The target was phosphoribosylglycinamide formyltransferase from Gammaproteobacteria, an enzyme of purine biosynthesis.

Target sequence: MRTVVLLSGTGTNFQAILDRRASGSLAIEPVGALSDRPDAQGLERARRAGIPAIAMPRGDFPDAHSWWDEIAARLRALSPDVLVLAGFMRILPPELCREYKGRVLNIHPSLLPRFPGLNTYRRVLAAGDRWHGTTVHFVTEDLDAGPRVAQARIRVGSGDDPDTLRARVQACEHVLYPRVLEWMSQGRLTMGARHAILDGSDLSEPVVFEEGQLL

Starting nanobody (VHH) sequence: DVQLVESGGGLVQPGGSLRLSCAASGRITSDLFMGWFRQAPGKEREFIGAIDLRSGSTYYALSEKGRFTISRDNSKNTLYLQMNSLRPEDTAVYYCAASDAGSTDDEYFEYWGQGTLVTVSS

The predicted pose of the binder on its target:
């Protein structure tokens, strides 16, 4: 399964995917990493792994339309089977979502539909929620509303702050995201009209893993 | 080269409604992603919601879903925020913002209005 990872920052989920591939437990072919940030650490991870690192700074282009057209062209040149969004801070335009329909994944650090958008760790603590986690979902034209696949959830401790909660959630993400990619590489996971389909079953609710089950 | 001007802020009673407007001028493209943020005194700026002008798709912070509605006037380059069932905690300066390339991260928004104050007071 030819895989391109899109990222804007540190790329820790990308590194977890590479580590699982290197250990032989994940059978994918990472054919590129693309970032809107030329200085993103995730691109350095790609270079160290011998994977094409593609910097696409928005400022090199006169408008967003020409920028996305070039991104689309660079992606087509790699012939990916799947796009993996892992800390990518830009919203894919509708035409790109349609071109890769059913072949785009994202990971979001909340129990979607709870806390879409940014600053989820601070927001969950301020809300007093007892549970937090992360969600892997298909990307569609509707932001954060694509079919959910899997979640990892953790119990928020009385001593948690945004940094401790982030570390615990990220540890779960580093197991969860490679596992979902494994399902996709095995042909077990597809996108239905309203729900993800795993092993022929509609996922009206995502597959939920507890922190202790993953770690 | 995009200018944003908010209007419609003011004093409102708890449970009331208010409609904010954002007039956009300058170089308006179909790729523009327009949104609303707010900042209460002593708090971080928070995302409320946005519209992708290209697709017409709307996006909301979960806490605001069902109370706040984003819409636009296609003929006037005007973005609206309809706020219903207002609470004292909704008291903030409300900002219209725009991004050339779409994001919910305020660091990715290149254009900002001056803000309009909304006060919800019993």
């Amino acid at each position: 399964m030819r895989t391109v990872v899109l990222l804007s920052g540190t790329g820790t989920n990308f590194q977890a995917i590479l580590d699982r591939r290197a250990s032989g437990s994940l059978a994918i072919e990472p054919v590129g990493a693309l970032s809107d940030r030329p200085d993103a650490q995730g691109l350095e991870r790609a270079r160290r792994a011998g994977i094409p690192a593609i910097a696409m700074p928005r400022g090199d282009f006169p408008d967003a339309h020409s920028w996305w057209d070039e991104i689309a062209a660079r992606l087509r040149a790699l012939s990916p089977d799947v796009l993996v969004l892992a800390g990518f801070m830009r919203i894919l335009p509708p035409e790109l979502c349609r071109e890769y329909k059913g072949r785009v994944l994202n990971i979001h650090p909340s129990l979607l539909p709870r806390f879409p958008g940014l600053n989820t760790y601070r927001r969950v603590l301020a809300a007093g929620d007892r549970w937090h986690g992360t969600t892997v979902h298909f990307v569609t034209e509707d932001l954060d509303a694509g079919p959910r696949v899997a979640q990892a959830r953790i119990r928020v401790g009385s001593g948690d702050d945004p940094d401790t909660l982030r570390a615990r959630v990220q540890a779960c993400e580093h197991v969860l995201y490679p596992r979902v990619l494994e399902w996709m590489s095995q042909g077990r996971l597809t996108m239905g009209a309203r729900h993800a389909i795993l092993d022929g079953s509609d996922l009206s609710e995502p597959v939920v893993f507890e922190e202790g089950q993953l770690l | 080269d995009v200018q944003l001007v908010e209007s419609g802020g003011g004093l409102v009673q708890p449970g009331g409604s208010l409609r904010l407007s954002c007039a956009a001028s300058g170089r308006i493209t179909s790729d523009l992603f327009m949104g609303w943020f707010r900042q209460a005194p002593g708090k971080e700026r928070e995302f409320i919601g946005a519209i992708d002008l290209r697709s017409g798709s709307t996006y909301y912070a979960l806490s605001e879903k069902g109370r706040f509605t984003i819409s636009r006037d296609n003929s006037k380059n005007t973005l609206y925020l309809q706020m219903n069932s207002l609470r004292p905690e909704d008291t903030a300066v409300y900002y219209c913002a725009a991004s050339d390339a779409g994001s919910t991260d305020d660091e990715y928004f290149e254009y900002w209005g001056q803000g309009t104050l909304v006060t919800v007071s019993s």

The site consisted mostly of target loops, with hydrophobic M89, I91, L118 and L143 accompanied by charged residues such as R37, R90 and E141. Helices contributed R58, W67, P94 and R122. Both chains are numbered sequentially, without an antibody numbering scheme.

All structures and mutation effects came from computational prediction, not measurement. Each design was made from the best one so far, the incumbent, and compared with it.

## Design 1: A101Y

For this binder, A101Y in CDR3 probably hindered predicted binding. Alanine had rested against target R58 and W67, whereas the tyrosine variant could not be placed reliably. The space may have been too small for a ring.

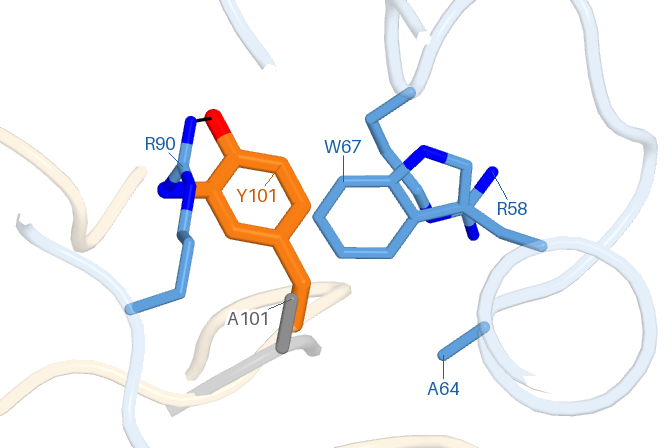
A101Y with target R58, A64, W67 and R90, showing the old side chain in gray, the new one in orange and target residues in blue. Only one of the repeated predictions is pictured each time, with dashes for its possible hydrogen bonds; the description keeps to bonds found in a majority of the models.

## Design 2: D100I

D100I, when placed in the incumbent, unfavorably shifted predicted binding. The CDR3 aspartate had only grazed target R58 and A64, and the variant's binding mode was uncertain, so contacts explained little. A hydrophobic group may have been a poor neighbor for the arginine.

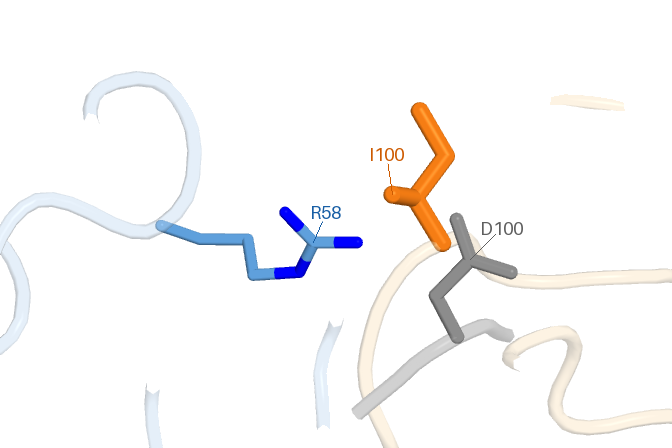
D100I with target R58.

## Design 3: Y108H

In silico, the Y108H variant's affinity declined relative to the incumbent. This CDR3 tyrosine had lain against target M89 and R90, and no dependable complex emerged with histidine. The smaller ring plausibly covered those long side chains less well.

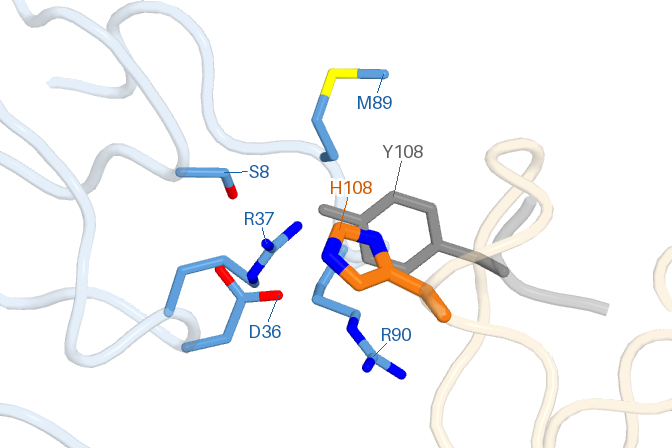
Y108H with target S8, D36, R37, M89 and R90.

## Design 4: G102V

With G102V, the complex was predicted to form less readily. The CDR3 glycine had made a backbone-to-backbone hydrogen bond with target I91, while the variant's placement was unclear. Such a close approach of main chains likely left little room for valine.

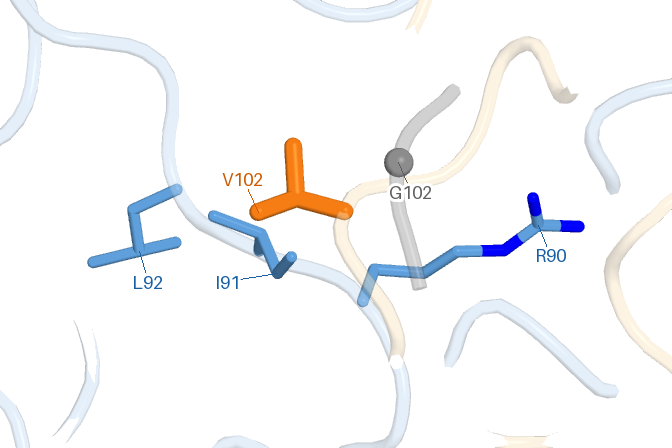
G102V laid onto the incumbent's pose, with target R90, I91 and L92.

## Design 5: F109W

F109W helped this binder's predicted binding and was carried forward. Neither residue at this CDR3 position touched the target consistently. Elsewhere, binder framework F47 gained contact with target L143, while binder F33 lost contact with target I91. The benefit may have come indirectly, through a change in how the nanobody sat.

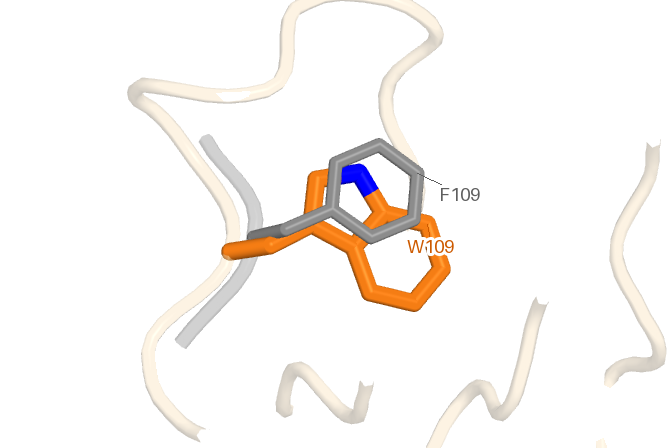
F109W, with no target residue close enough to be drawn.

## Design 6: Y108H

Placed in the incumbent that now carried W109, Y108H shifted predicted binding sharply for the worse. Here tyrosine had hydrogen-bonded to target R37 and leaned on R37, M89 and R90. The variant had no reliable placement, and histidine presumably lacked the reach to serve all these partners.

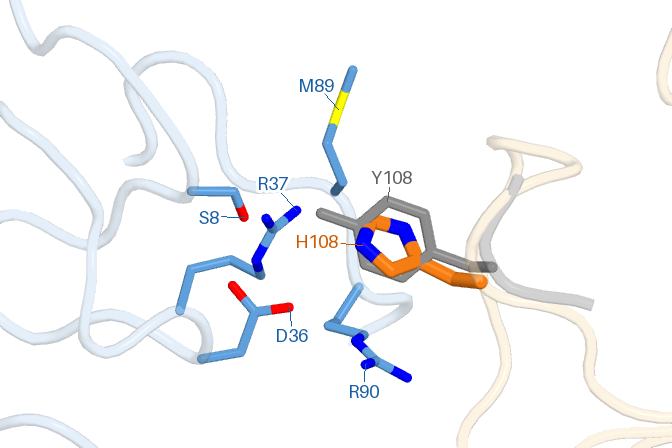
Y108H in the W109 background, with target S8, D36, R37, M89 and R90.

## Design 7: D106P

The D106P variant's computed affinity improved over the incumbent, and the mutation was kept. Aspartate had made no lasting target contact, and proline only brushed target L118. That seemed too little to explain the gain. Proline restricts the backbone and may have steadied CDR3 in a suitable shape.

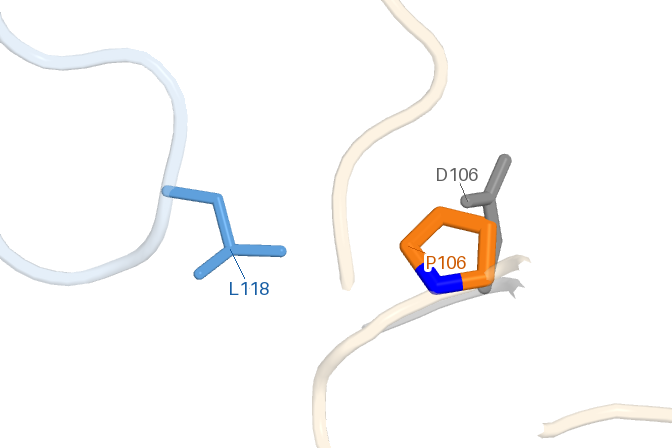
D106P with target L118.

## Design 8: Y59R

After Y59R in CDR2, the complex was expected to form far less readily. Tyrosine had covered target I91 and L143, and the arginine variant found no convincing fit. A flexible, charged side chain probably suited this hydrophobic pair poorly, even with target E141 nearby.

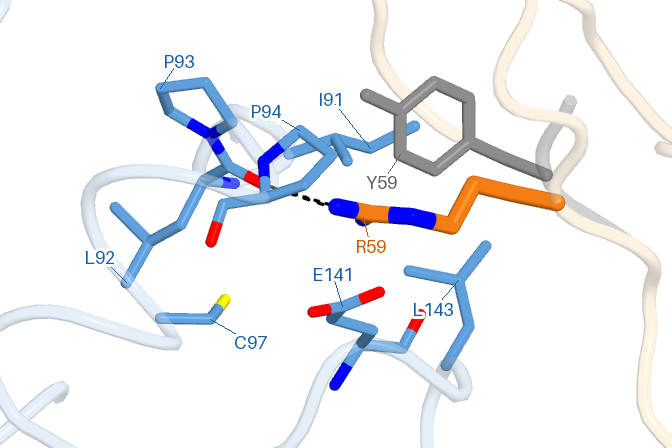
Y59R with target I91, L92, P93, P94, C97, E141 and L143.

## Design 9: S57G

For this binder, S57G hindered modelled binding. The CDR2 serine had lightly touched target P94, and glycine kept no regular contact. So faint a touch hardly explained the loss, and added loop flexibility may have contributed.

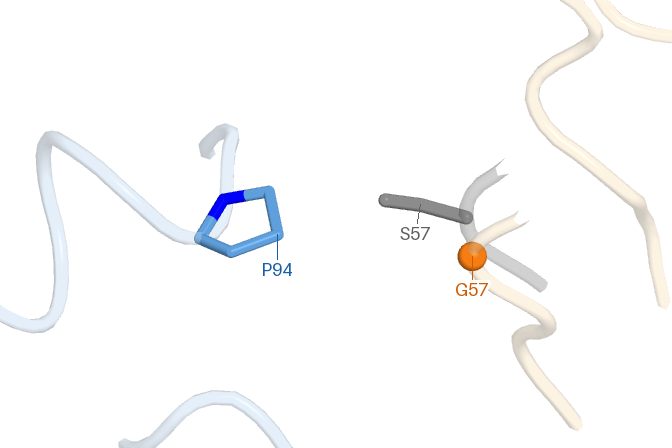
S57G with target P94.

## Design 10: Y108A

Y108A, introduced into the incumbent, caused a large unfavorable shift in predicted binding. It removed both the hydroxyl that could bond to target R37 and the ring that had met M89 and R90, leaving the complex poorly defined. A methyl group apparently could not fill that space.

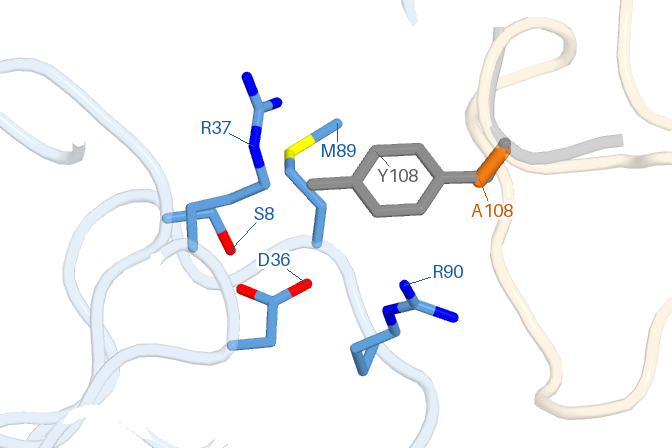
Y108A with target S8, D36, R37, M89 and R90.

## Design 11: G102Q

In silico, the G102Q variant's affinity fell far below the incumbent's. Glutamine pressed against target I91, but the backbone hydrogen bond disappeared. Binder Y59 also lost target L143, and binder A101 lost target W67, suggesting that the added bulk disturbed the surrounding interface.

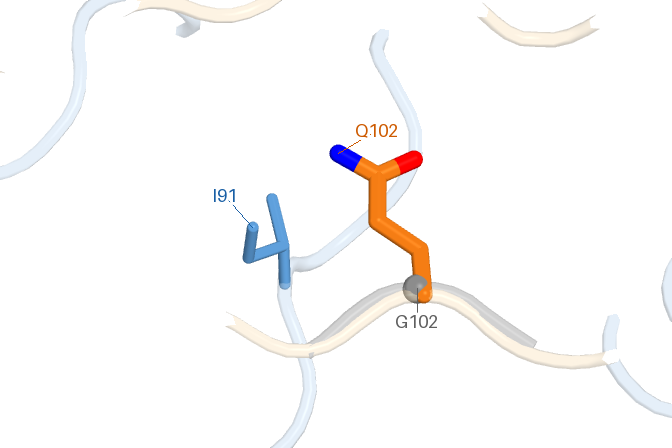
G102Q with target I91.

## Design 12: Y59W

With Y59W, the complex was predicted to form more readily, and this design became the incumbent. Tryptophan retained the contacts with target I91 and L143 and also reached P94, so its broader ring probably covered the hydrophobic patch better. The gain came despite the loss of binder Y108's hydrogen bond to target R37.

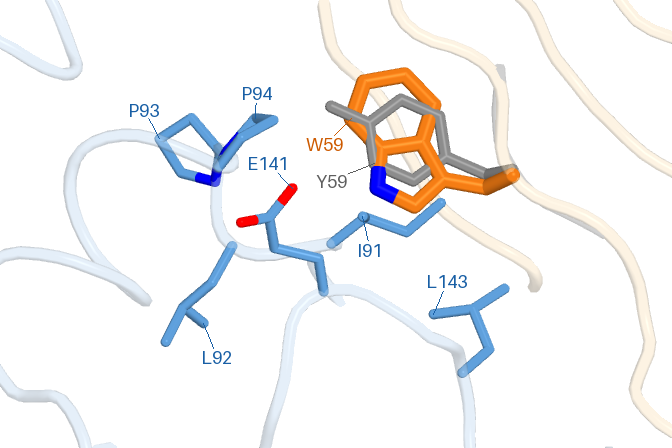
Y59W with target I91, L92, P93, P94, E141 and L143.

## Design 13: G102Q

For the binder carrying W59, G102Q severely hindered predicted binding. This time the backbone bond to target I91 survived, and glutamine added a hydrogen bond to target W68. Binder A101 nevertheless lost target W67 again. The extra bond apparently did not repay the cost of accommodating a side chain.

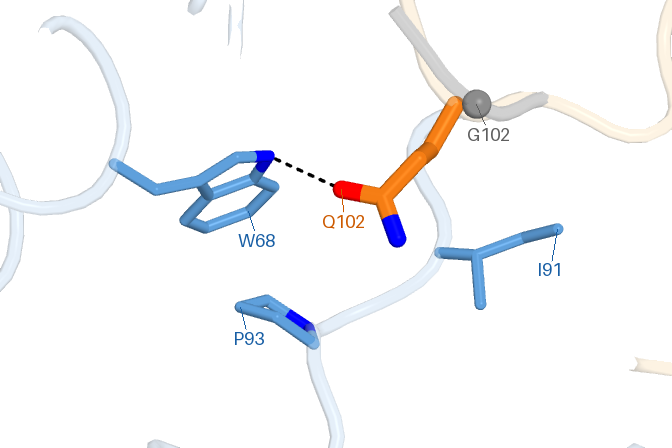
G102Q in the W59 background, with target W68, I91 and P93.

## Design 14: D100T

D100T, when placed in the incumbent, left predicted binding about where it was and was not kept. By now the aspartate both rested on target R58 and hydrogen-bonded to it through the binder's backbone. Threonine preserved only the bond, suggesting that the negative charge was dispensable. Its polarity may explain why it fared better than isoleucine, although the backgrounds differed.

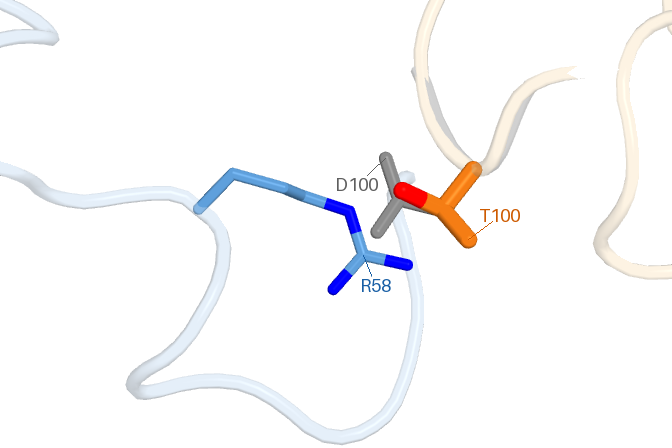
D100T with target R58.

## Design 15: T104E

The T104E variant's computed affinity declined steeply relative to the incumbent. The CDR3 threonine had sat against target I91, and glutamate gave no trustworthy arrangement. A longer, charged side chain was probably hard to fit near hydrophobic target I91, L118 and L143.

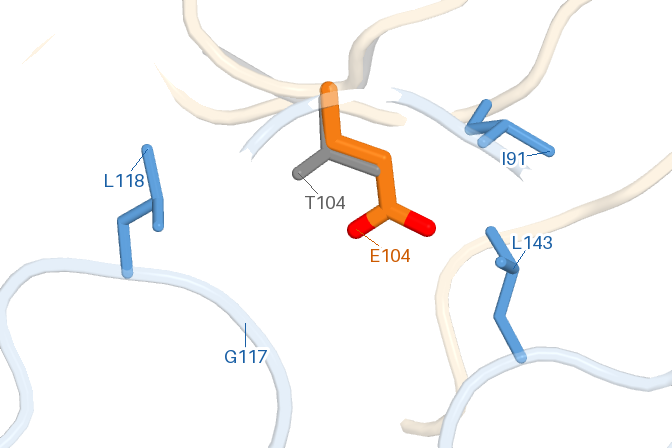
T104E laid onto the incumbent's pose, with target I91, G117, L118 and L143.

## Design 16: Y108I

After Y108I, the complex was expected to form much less readily. Tyrosine had still contacted target M89 and R90, while the variant could not be positioned with confidence. Because the incumbent already lacked the bond to target R37, the result pointed to the ring's size and flat shape, which hydrophobicity alone did not replace.

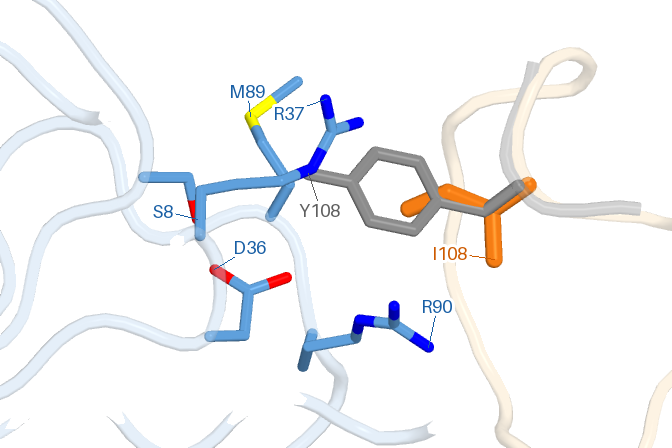
Y108I with target S8, D36, R37, M89 and R90.

## Design 17: G102V

For this binder, G102V greatly hindered predicted binding. Valine kept the backbone bond to target I91 and added packing there. However, binder W59 lost target L143, and target R58 lost both its hydrogen bond with binder D100 and its contact with binder A101. As with glutamine, making room seemed to displace other parts of the interface.

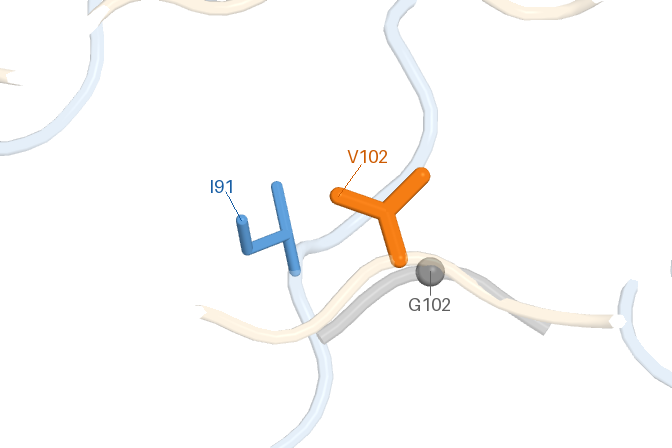
G102V in the W59 background, with target I91.

## The resulting design

The best design was Design 12, carrying Y59W/D106P/F109W. Its predicted binding was far better than the start's, although confidence in the modelled interface was only moderate.

Final sequence: DVQLVESGGGLVQPGGSLRLSCAASGRITSDLFMGWFRQAPGKEREFIGAIDLRSGSTWYALSEKGRFTISRDNSKNTLYLQMNSLRPEDTAVYYCAASDAGSTDPEYWEYWGQGTLVTVSS

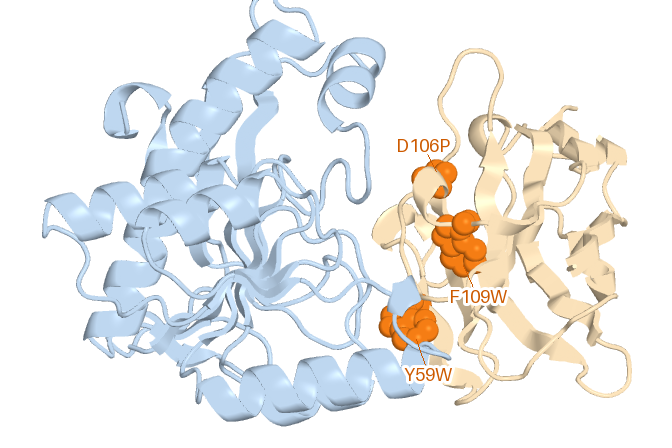
The whole final complex, with the target in pale blue, the binder in pale orange and the side chains of Y59W/D106P/F109W as orange spheres.

## What the target wanted

The predictions favored a CDR3 fitted closely to target M89, R90 and I91. Binder G102 and S103 hydrogen-bonded to that stretch's backbone, while T104 and Y108 packed against it. The preferred residues were glycine at 102, tyrosine at 108, compact and uncharged threonine at 104, and probably small alanine at 101. Position 100 accepted aspartate or threonine, both bonding to target R58 through their backbone.

In CDR2, the predictions favored a broad aromatic at 59, covering target I91, P94 and L143, and serine over glycine at 57. Binder P106 and W109 were favored despite little or no direct contact. The framework also took part, though it was not varied: binder F47 met target L143, binder L62 lay against target P113, P116, D144 and A145, and binder E44 and K65 formed salt bridges with target R122 and D142, respectively.

The predictions argued most strongly against adding bulk at binder position 102, even when it made new contacts, replacing Y108 with a smaller side chain, and bringing long, charged side chains to the hydrophobic patch from positions 59 or 104.